The target is the DnrO protein from Alcaligenaceae.

Target sequence: MKLPAHFISATLLAISLGTVTGTAIATDTTHHHGHETHGTMELNQGQKWQTDAALRQGMNALHQIVSVGLDGAHANGLKSDDYKKMSGEIMTQFTYIVENCDLEPEADAQLHILLGNIIQGVEVIEGKLPDEQPEDGLIKMAQALNGYGSYFEHPNWKSFDVSH

Starting binder sequence: QEEDEEDEEAEERRRLSIAKMREIIREIIRQMIRALYLASSGEGREERRELIKELKERLRAAVRLYLAAAQ

Predicted starting complex, target first:
Amino acid sequence: MKLPAHFISATLLAISLGTVTGTAIATDTTHHHGHETHGTMELNQGQKWQTDAALRQGMNALHQIVSVGLDGAHANGLKSDDYKKMSGEIMTQFTYIVENCDLEPEADAQLHILLGNIIQGVEVIEGKLPDEQPEDGLIKMAQALNGYGSYFEHPNWKSFDVSH
Amino acid sequence: QEEDEEDEEAEERRRLSIAKMREIIREIIRQMIRALYLASSGEGREERRELIKELKERLRAAVRLYLAAAQ
Repeated sequence: MKLPAHFISATLLAISLGTVTGTAIATDTTHHHGHETHGTMELNQGQKWQTDAALRQGMNALHQIVSVGLDGAHANGLKSDDYKKMSGEIMTQFTYIVENCDLEPEADAQLHILLGNIIQGVEVIEGKLPDEQPEDGLIKMAQALNGYGSYFEHPNWKSFDVSH
Repeated sequence: QEEDEEDEEAEERRRLSIAKMREIIREIIRQMIRALYLASSGEGREERRELIKELKERLRAAVRLYLAAAQ
């Protein structure tokens, strides 16, 4: 299947986000560590968000990919081809989760804070950001997966030990 | 040589299209996250939920285009 030859207008959704005026809208998120996703994670009234089977399957696969990647980076280092293969495997699971996960809207938006960090990490491990090393992308993704375990109910989830 | 040049141009166009689809996906995700910061008063809550649902449908469409480009 071939891509369309023409997709010039990178038309963004021109959404008037401030339809409700007033101060009750403003959530002051002061932590800006990433590039695109700066949302602050929230629990569901003090409880973790429920997950479905598709989400758990995709997140387990992501955890395995990142775990293998971190081990490889710390043992012997990873080469450009290793990172390229890893980014493809990650994108496969990213698209699987997006296609098959069917959460309540609020939980889904929370999940996409984490998924946004994952796709940003893919750009870093592919070497597309000149100020960051590919291993920094792995660390960013591991941190996002730790956030998943803190905010979503996923049996037997294990956090990564990421030192700085 | 002429066929090699056409193959290289086609592959470059494909890589640019994949990169563009990823940019679109990231933008839709950013808009979903912004929806979390809209007022969640009872008056706006249902509208916020519908916006997130609509953005998810657009995200799925963009992911399908990305998958087609990556084949």

All structures and binding effects described here were predicted by computation, not measured.

## Candidate 1: R30Y+K56E+R64K

In the binder's second helix, Lys56 lay against target Val98 and His112 and formed a salt bridge with Asp108, while Arg64 paired with target Glu99. Arg30, in the first helix, had no lasting partner.

The predicted binding verdict was strongly unfavorable. No reliable complex emerged. Placing a negative charge beside Asp108 was a plausible cause, though the three swaps could not be separated.

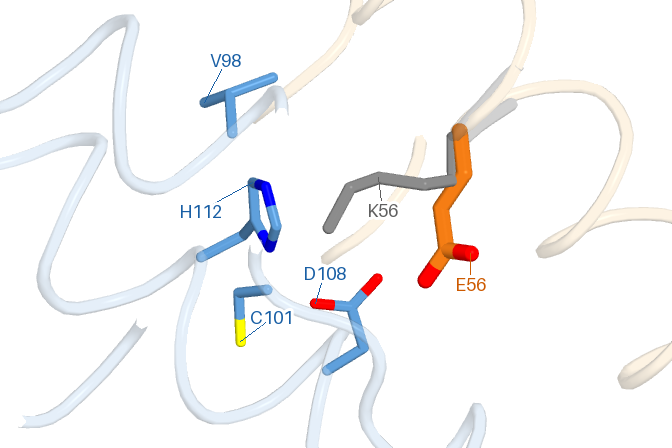
K56E on the earlier pose near target Val98, Asp108 and His112, with the old side chain gray, the new one orange and target residues blue. Throughout, dashed lines are the polar contacts of just the one model drawn; only those that persist from model to model count as bonds in the text.

## Candidate 2: E23R+L36Y+L38I

All three swaps fell in the first helix. Leu36 rested on target Ala109 and Ile113, Leu38 only grazed the target, and Glu23 had no regular contact.

The predicted call was enhanced binding, and this became the running best. In a shifted pose, Tyr36 hydrogen-bonded to target Glu42 and touched Glu106, Ala109 and Gln110, while binder Tyr37 gained a hydrogen bond to Gln110. Arg23 and Ile38 stayed unengaged. Tyrosine's ring and hydroxyl probably suited this partly polar patch, although that swap was never tried alone.

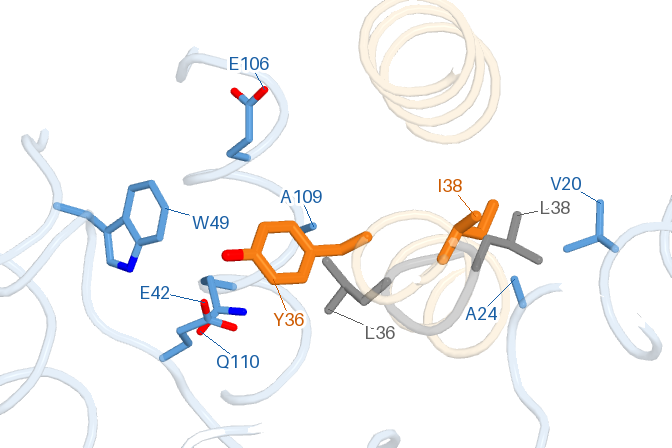
L36Y+L38I with target residues including Glu42, Glu106, Ala109 and Gln110.

## Candidate 3: I24V+I25E

In the first helix, Ile25 sat against target Phe94 and Ile119, while Ile24 had no steady partner.

This binder was likely far looser than the running best. It found no dependable docking position, plausibly because glutamate would have to shed water to sit between two hydrophobic side chains.

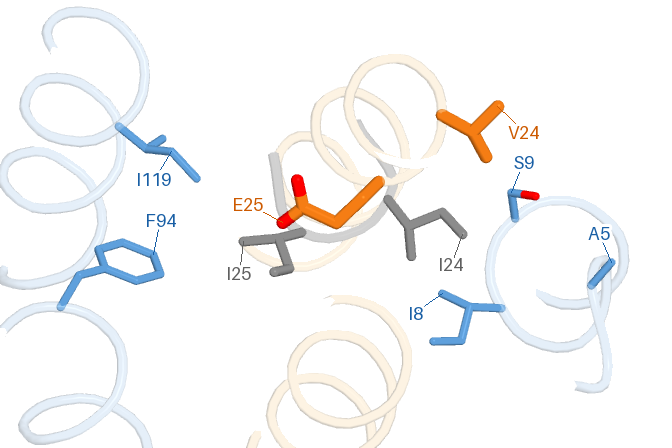
I24V+I25E on the earlier pose, with target residues including Phe94 and Ile119.

## Candidate 4: Q1N+R15E

Neither Gln1, at the binder's tip, nor Arg15, in its first helix, engaged the target.

Put simply, Q1N+R15E was predicted to make the binder stick more tightly, and it became the running best. Neither new residue reached the target. The pose moved and binder Arg22 lost its salt bridge to target Glu123, so the contacts did not explain the gain.

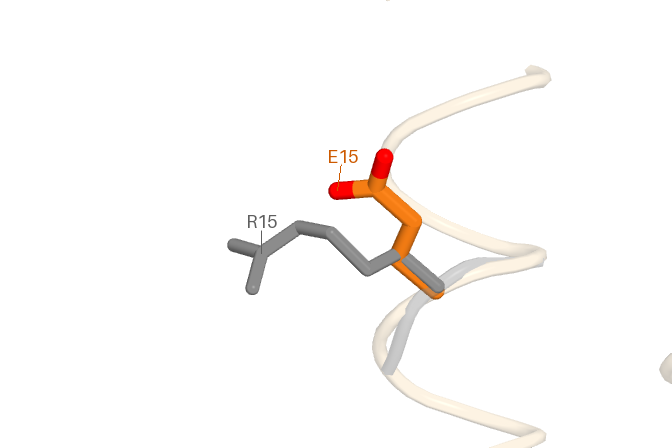
R15E, overlaid on the new pose, with no target residue close enough to draw.

## Candidate 5: R30E+L59F

Leu59, in the second helix, nestled against target Val98 and His112. Arg30 had no steady contact.

Carrying these swaps, the binder was probably weaker than the running best. Glu30 stayed unengaged, and Phe59 added contacts with target Phe94 and Leu115. However, the pose shifted, taking binder Ile25 off Phe94 and binder Arg22 and Arg26 off Ile119. The larger ring may have won its contacts at its neighbors' expense.

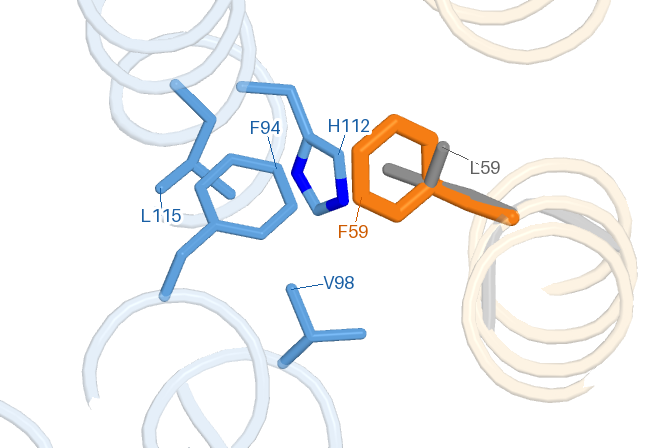
L59F, overlaid on the new pose, with target Phe94, Val98, His112 and Leu115.

## Candidate 6: R45Y+I52L

In the second helix, Arg45 brushed target Glu106 and Ile52 leaned on target Pro105.

The computed verdict on binding was unfavorable. Tyr45 hydrogen-bonded to Glu106 and Leu52 added target Ala109, while binder Lys56 slipped off target Val98. These mixed changes offered no clear explanation.

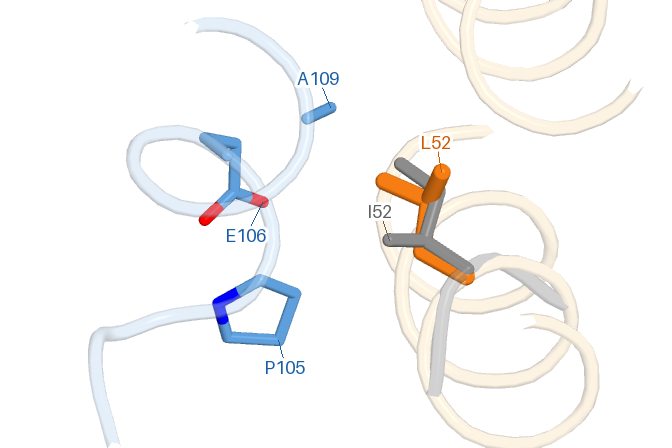
I52L, overlaid on the new pose, with target Pro105, Glu106 and Ala109.

## Candidate 7: R45Q+K56N

Arg45 lay at the fringe of target Glu106, whereas Lys56 bridged to target Asp108 and touched Val98 and His112.

The predicted call was sharply reduced binding. Gln45 had no partner, and Asn56 only skimmed Asp108 and His112. As the pose moved, binder Tyr36 traded target Glu42 for Asp108. Asparagine probably lacked both the reach and the charge to replace lysine.

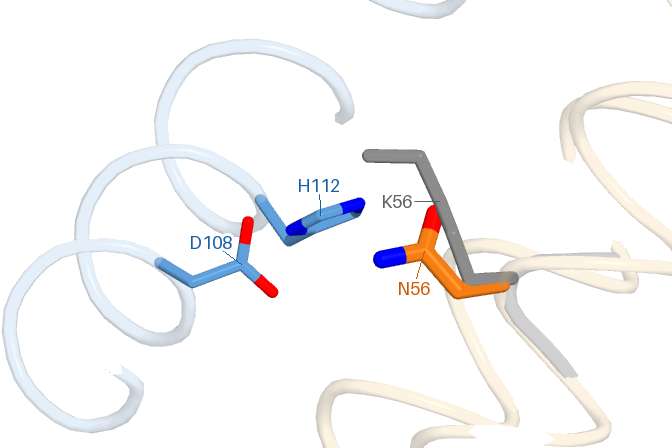
K56N, overlaid on the new pose, with target Asp108 and His112.

## Candidate 8: I52L+R60K

Ile52 touched target Pro105. Further along the second helix, Arg60 lay over target Val98 and Glu99 and hydrogen-bonded to the backbone of Val98 and Cys101.

The binder was likely on par with the running best, which stayed in place. Leu52 again reached Ala109, but Lys60 lost the backbone bonds. Binder Lys56 picked up one to Val98, perhaps compensating.

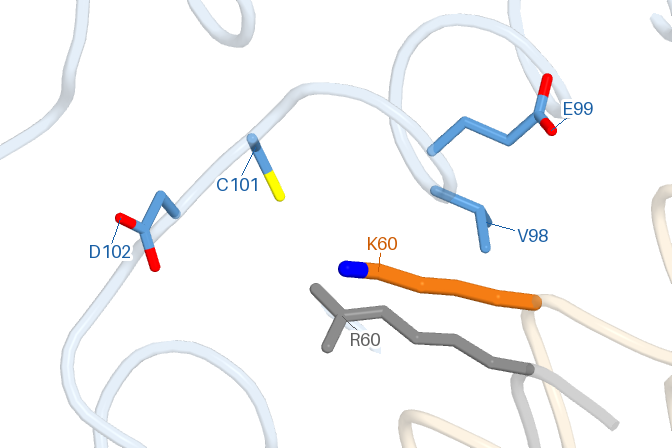
R60K with target Val98, Glu99, Cys101 and Asp102.

## Candidate 9: E27I+K53E+K56E

Glu27, in the first helix, had no regular partner. In the second, Lys53 rested on target Pro105 and Lys56 paired with target Asp108.

In short, the binder was expected to stick far less tightly. Ile27 and Glu53 made no lasting contacts. Glu56 hydrogen-bonded to target His112 but sat close to the like-charged Asp108, and the pose shifted. Repulsion from this acidic stretch of the target was a likely contributor.

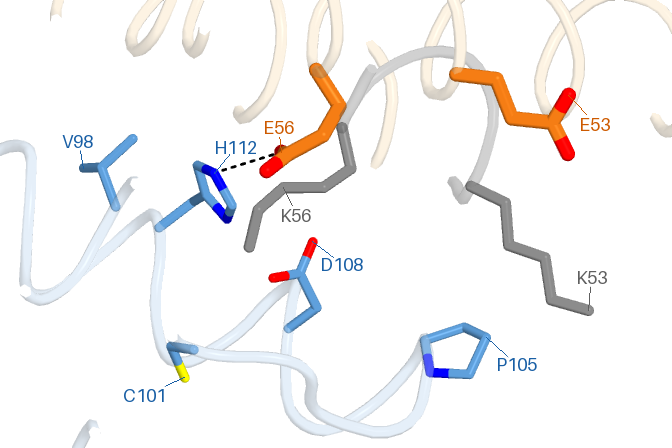
K53E+K56E with target residues including Pro105, Asp108 and His112.

## Candidate 10: R34N+Y66L

Tyr66, near the end of the second helix, covered target Met91 and Thr95. Arg34, in the first, had no steady contact.

With these swaps, predicted binding was about level with the running best, and neither was kept. Asn34 stayed unengaged, Leu66 just brushed Met91, and binder Ile29 left target Phe94. The aromatic ring at this edge appeared dispensable.

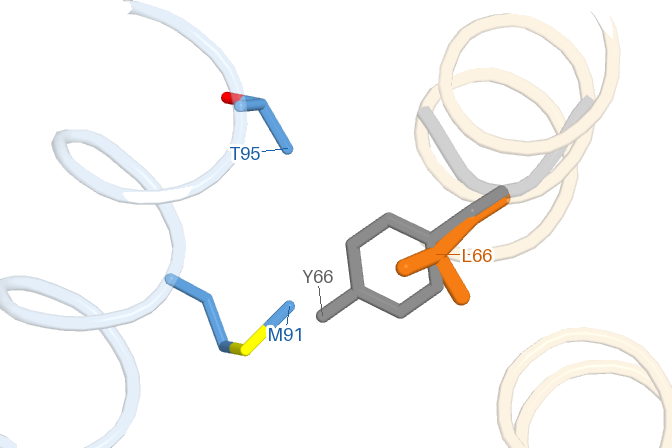
Y66L with target Met91 and Thr95.

## Candidate 11: M32T+L59P

Met32 and Leu59 met target His112 from different helices, and Leu59 also touched target Val98.

The predicted verdict was heavily unfavorable, and no trustworthy complex formed. Proline lacks the backbone hydrogen that a helix needs and may have kinked the second one. Threonine also offered His112 less hydrophobic surface.

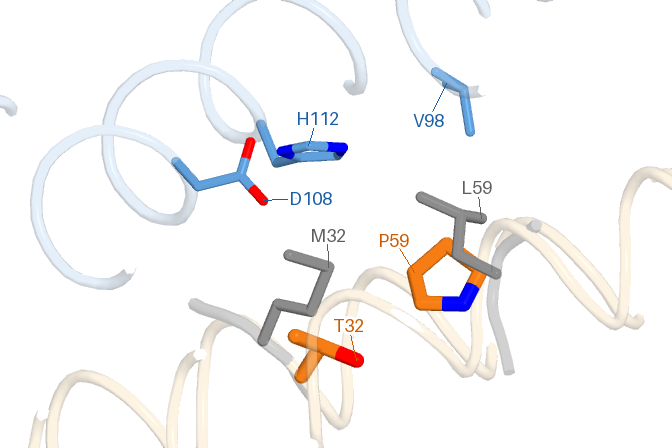
M32T+L59P on the earlier pose, with target Val98, Asp108 and His112.

## Candidate 12: R34F+R45Y

Arg34 had no steady partner, and Arg45 made only glancing contact with target Glu106.

The predicted call was essentially unchanged binding, so the running best stood. The pose shifted, Phe34 found no partner, and Tyr45 again hydrogen-bonded to Glu106. That bond had now appeared twice without a predicted gain.

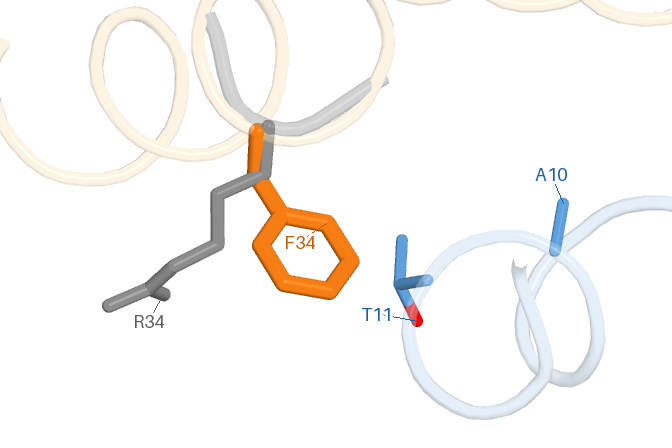
R34F, overlaid on the new pose, with target Ala10 and Thr11.

## Candidate 13: R22M+R30K

In the first helix, Arg22 touched target Ile119 and formed a salt bridge with Glu126. Arg30 was unengaged.

This binder was likely much looser than the running best. Met22 kept Ile119 and added target Met91 but gave up the salt bridge, while Lys30 found no partner. The pose moved, separating binder Ile29 from target His112 and binder Tyr36 from target Glu42. The contacts did not reveal which swap was responsible.

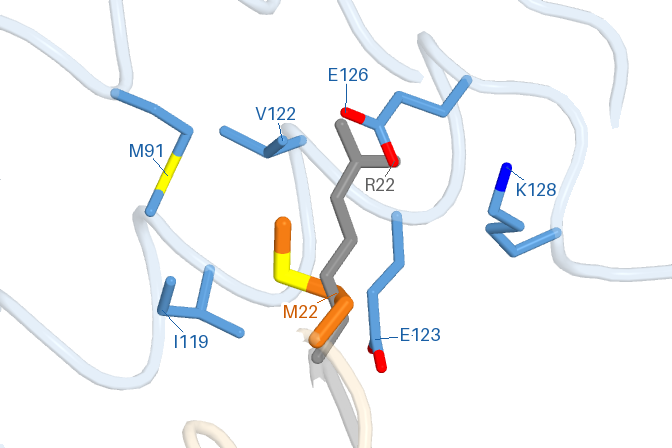
R22M with target residues including Met91, Ile119 and Glu126.

## Candidate 14: M32Q+R48K

Met32 lay against target His112, and Arg48, in the second helix, grazed target Glu106.

Put plainly, the binder was predicted to hold on far less tightly. Gln32 scarcely reached His112, Lys48 had no partner, and binder Ile29 also left His112 as the pose shifted. As with threonine earlier, a polar residue at position 32 may have weakened the packing around this histidine.

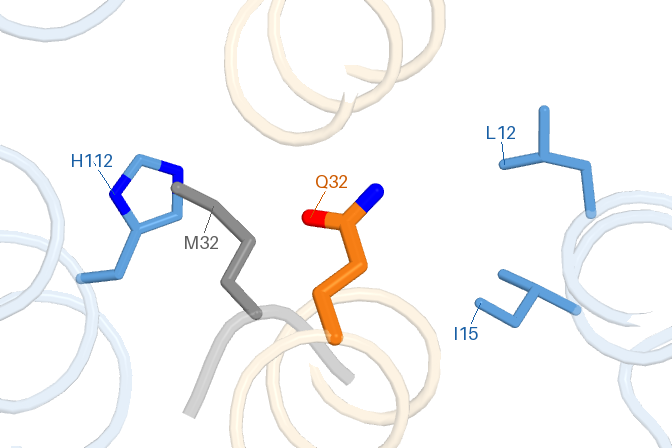
M32Q, overlaid on the new pose, with target Leu12, Ile15 and His112.

## Candidate 15: I33D+K56T

Ile33, in the first helix, contacted target His112 and Ile113. Lys56 held its salt bridge to target Asp108.

Carrying both swaps, the binder was probably far weaker than the running best. In an altered pose, Asp33 touched only Ile113, and Thr56 made just a hydrogen bond to Asp108. An acid on a hydrophobic patch and a lost charge pair could each have contributed.

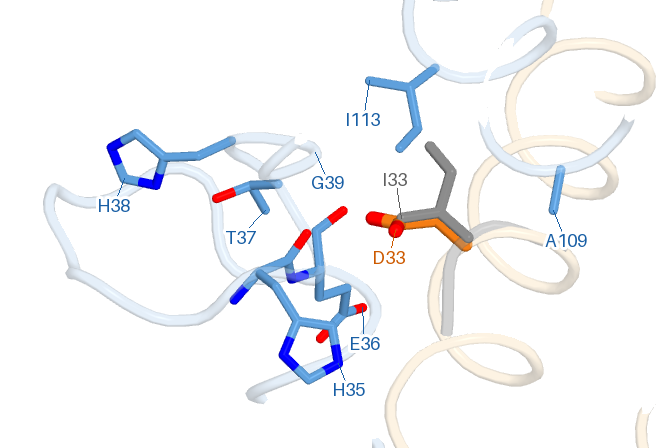
I33D with target residues including His38, Ala109 and Ile113.

## Candidate 16: I25M+R30N

Ile25 rested on target Phe94 and Ile119, while Arg30 had no lasting contact.

The computed binding verdict was favorable, making this the running best. Met25 retained only Ile119, Asn30 stayed unengaged, and the shifted pose brought binder Val63 against target Glu99. Unlike glutamate, methionine kept position 25 hydrophobic, and its flexibility may have eased the fit. The contacts alone did not account for the gain.

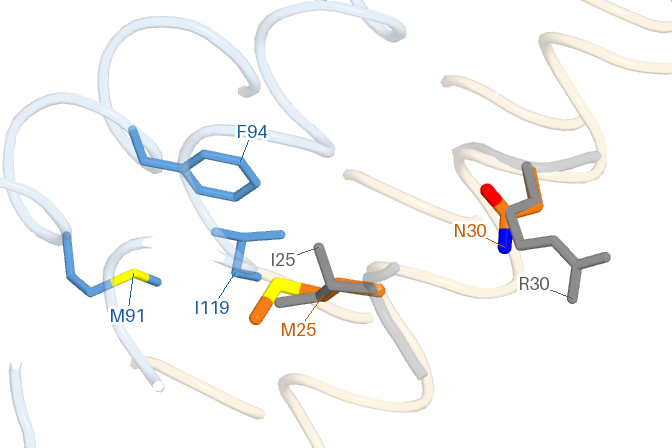
I25M+R30N, overlaid on the new pose, with target Met91, Phe94 and Ile119.

## Candidate 17: Y37V+R49W+K56R

Tyr37, late in the first helix, hydrogen-bonded to target Gln110 and the Thr40 backbone. In the second helix, Arg49 formed salt bridges with target Glu104 and Glu106, and Lys56 with Asp108.

The predicted call was greatly reduced binding. Val37 lost its contacts, Trp49 touched only target Pro105, and the pose moved. Arg56 kept the Asp108 bridge and bonded to the target's Cys101 backbone, so the polar contacts lost at 37 and 49 were the likelier cause.

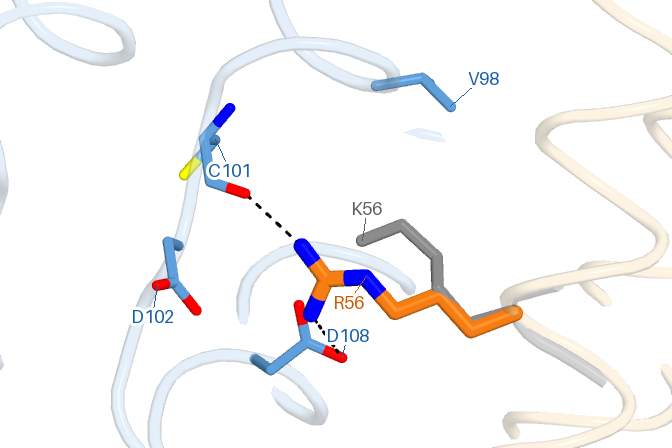
K56R, overlaid on the new pose, with target Val98, Cys101, Asp102 and Asp108.

## Candidate 18: R22L+M32I+A39D

Arg22 touched target Ile119 and paired with Glu126, but sat near the like-charged Lys128. Met32 met target His112, and Ala39, in the loop between the helices, was unengaged.

The binder was likely comparable to the running best, and the swaps were not kept. Leu22 contacted target Met91, Val122, Glu123 and Glu126, Ile32 stayed on His112, and Asp39 had no partner. The pose shifted and binder Tyr36 left target Glu42. Neither that bond nor the Glu126 bridge therefore seemed indispensable, and isoleucine apparently supplied the hydrophobic surface needed at 32.

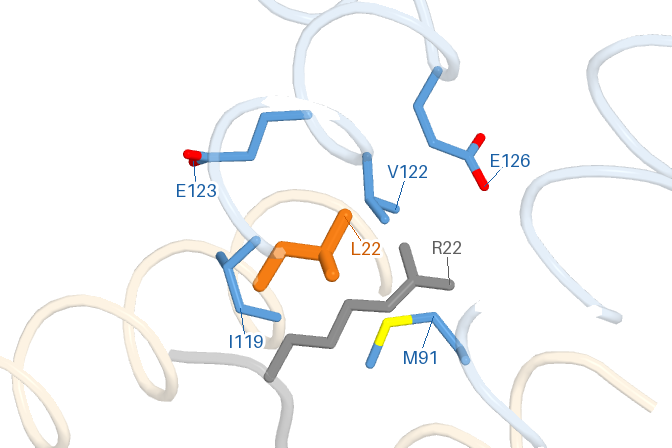
R22L with target Met91, Ile119, Val122, Glu123 and Glu126.

## Candidate 19: R49N+L59D

Arg49 bridged target Glu104 and Glu106 while lying on Pro105. Leu59 touched target Val98 and His112.

Simply put, the binder was expected to stick less tightly, and the swaps were dropped. In a shifted pose, Asn49 kept only Pro105, while Asp59 stayed against Val98 and hydrogen-bonded to His112. That bond probably could not offset the lost salt bridges and the cost of placing a charge against valine.

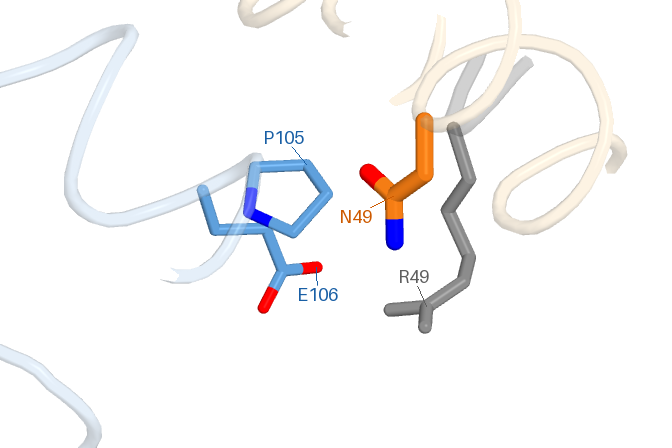
R49N, overlaid on the new pose, with target Pro105 and Glu106.

## What the predictions favor

The best design was candidate 16, carrying Q1N+R15E+E23R+I25M+R30N+L36Y+L38I. It was predicted to bind far better than the start, with a confidently modelled interface.

Final binder sequence: NEEDEEDEEAEERRELSIAKMRRIMREIINQMIRAYYIASSGEGREERRELIKELKERLRAAVRLYLAAAQ

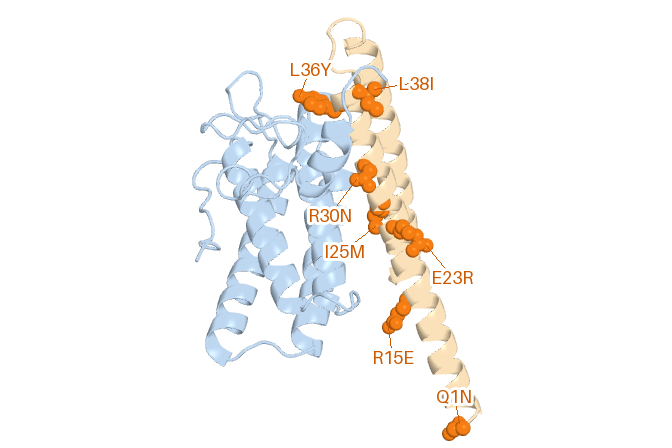
The final complex, with the target pale blue, the binder pale orange and side chains that differ from the start as orange spheres.

Because swaps always came in groups, these preferences are inferences. The predictions favored hydrophobic side chains at binder positions 25, 29, 32, 33 and 59, facing target Phe94, Val98, His112, Ile113 and Ile119. Methionine fitted at 25, methionine or isoleucine at 32, and leucine at 59. Tyrosines at 36 and 37 suited the polar rim around target Thr40, Glu42 and Gln110.

They also favored long, positive side chains opposite the target's acids, above all binder Lys56 at Asp108 and Arg49 at Glu104 and Glu106. In the final model, binder Arg45 and Arg48 also paired with Glu106, Arg64 with Glu99, and Arg26 with Glu123. Positions 34, 60 and 66 appeared more tolerant.

The predictions argued against acidic or short residues at 56, uncharged ones at 49, polar ones in the hydrophobic center, and a bulky ring or proline at 59.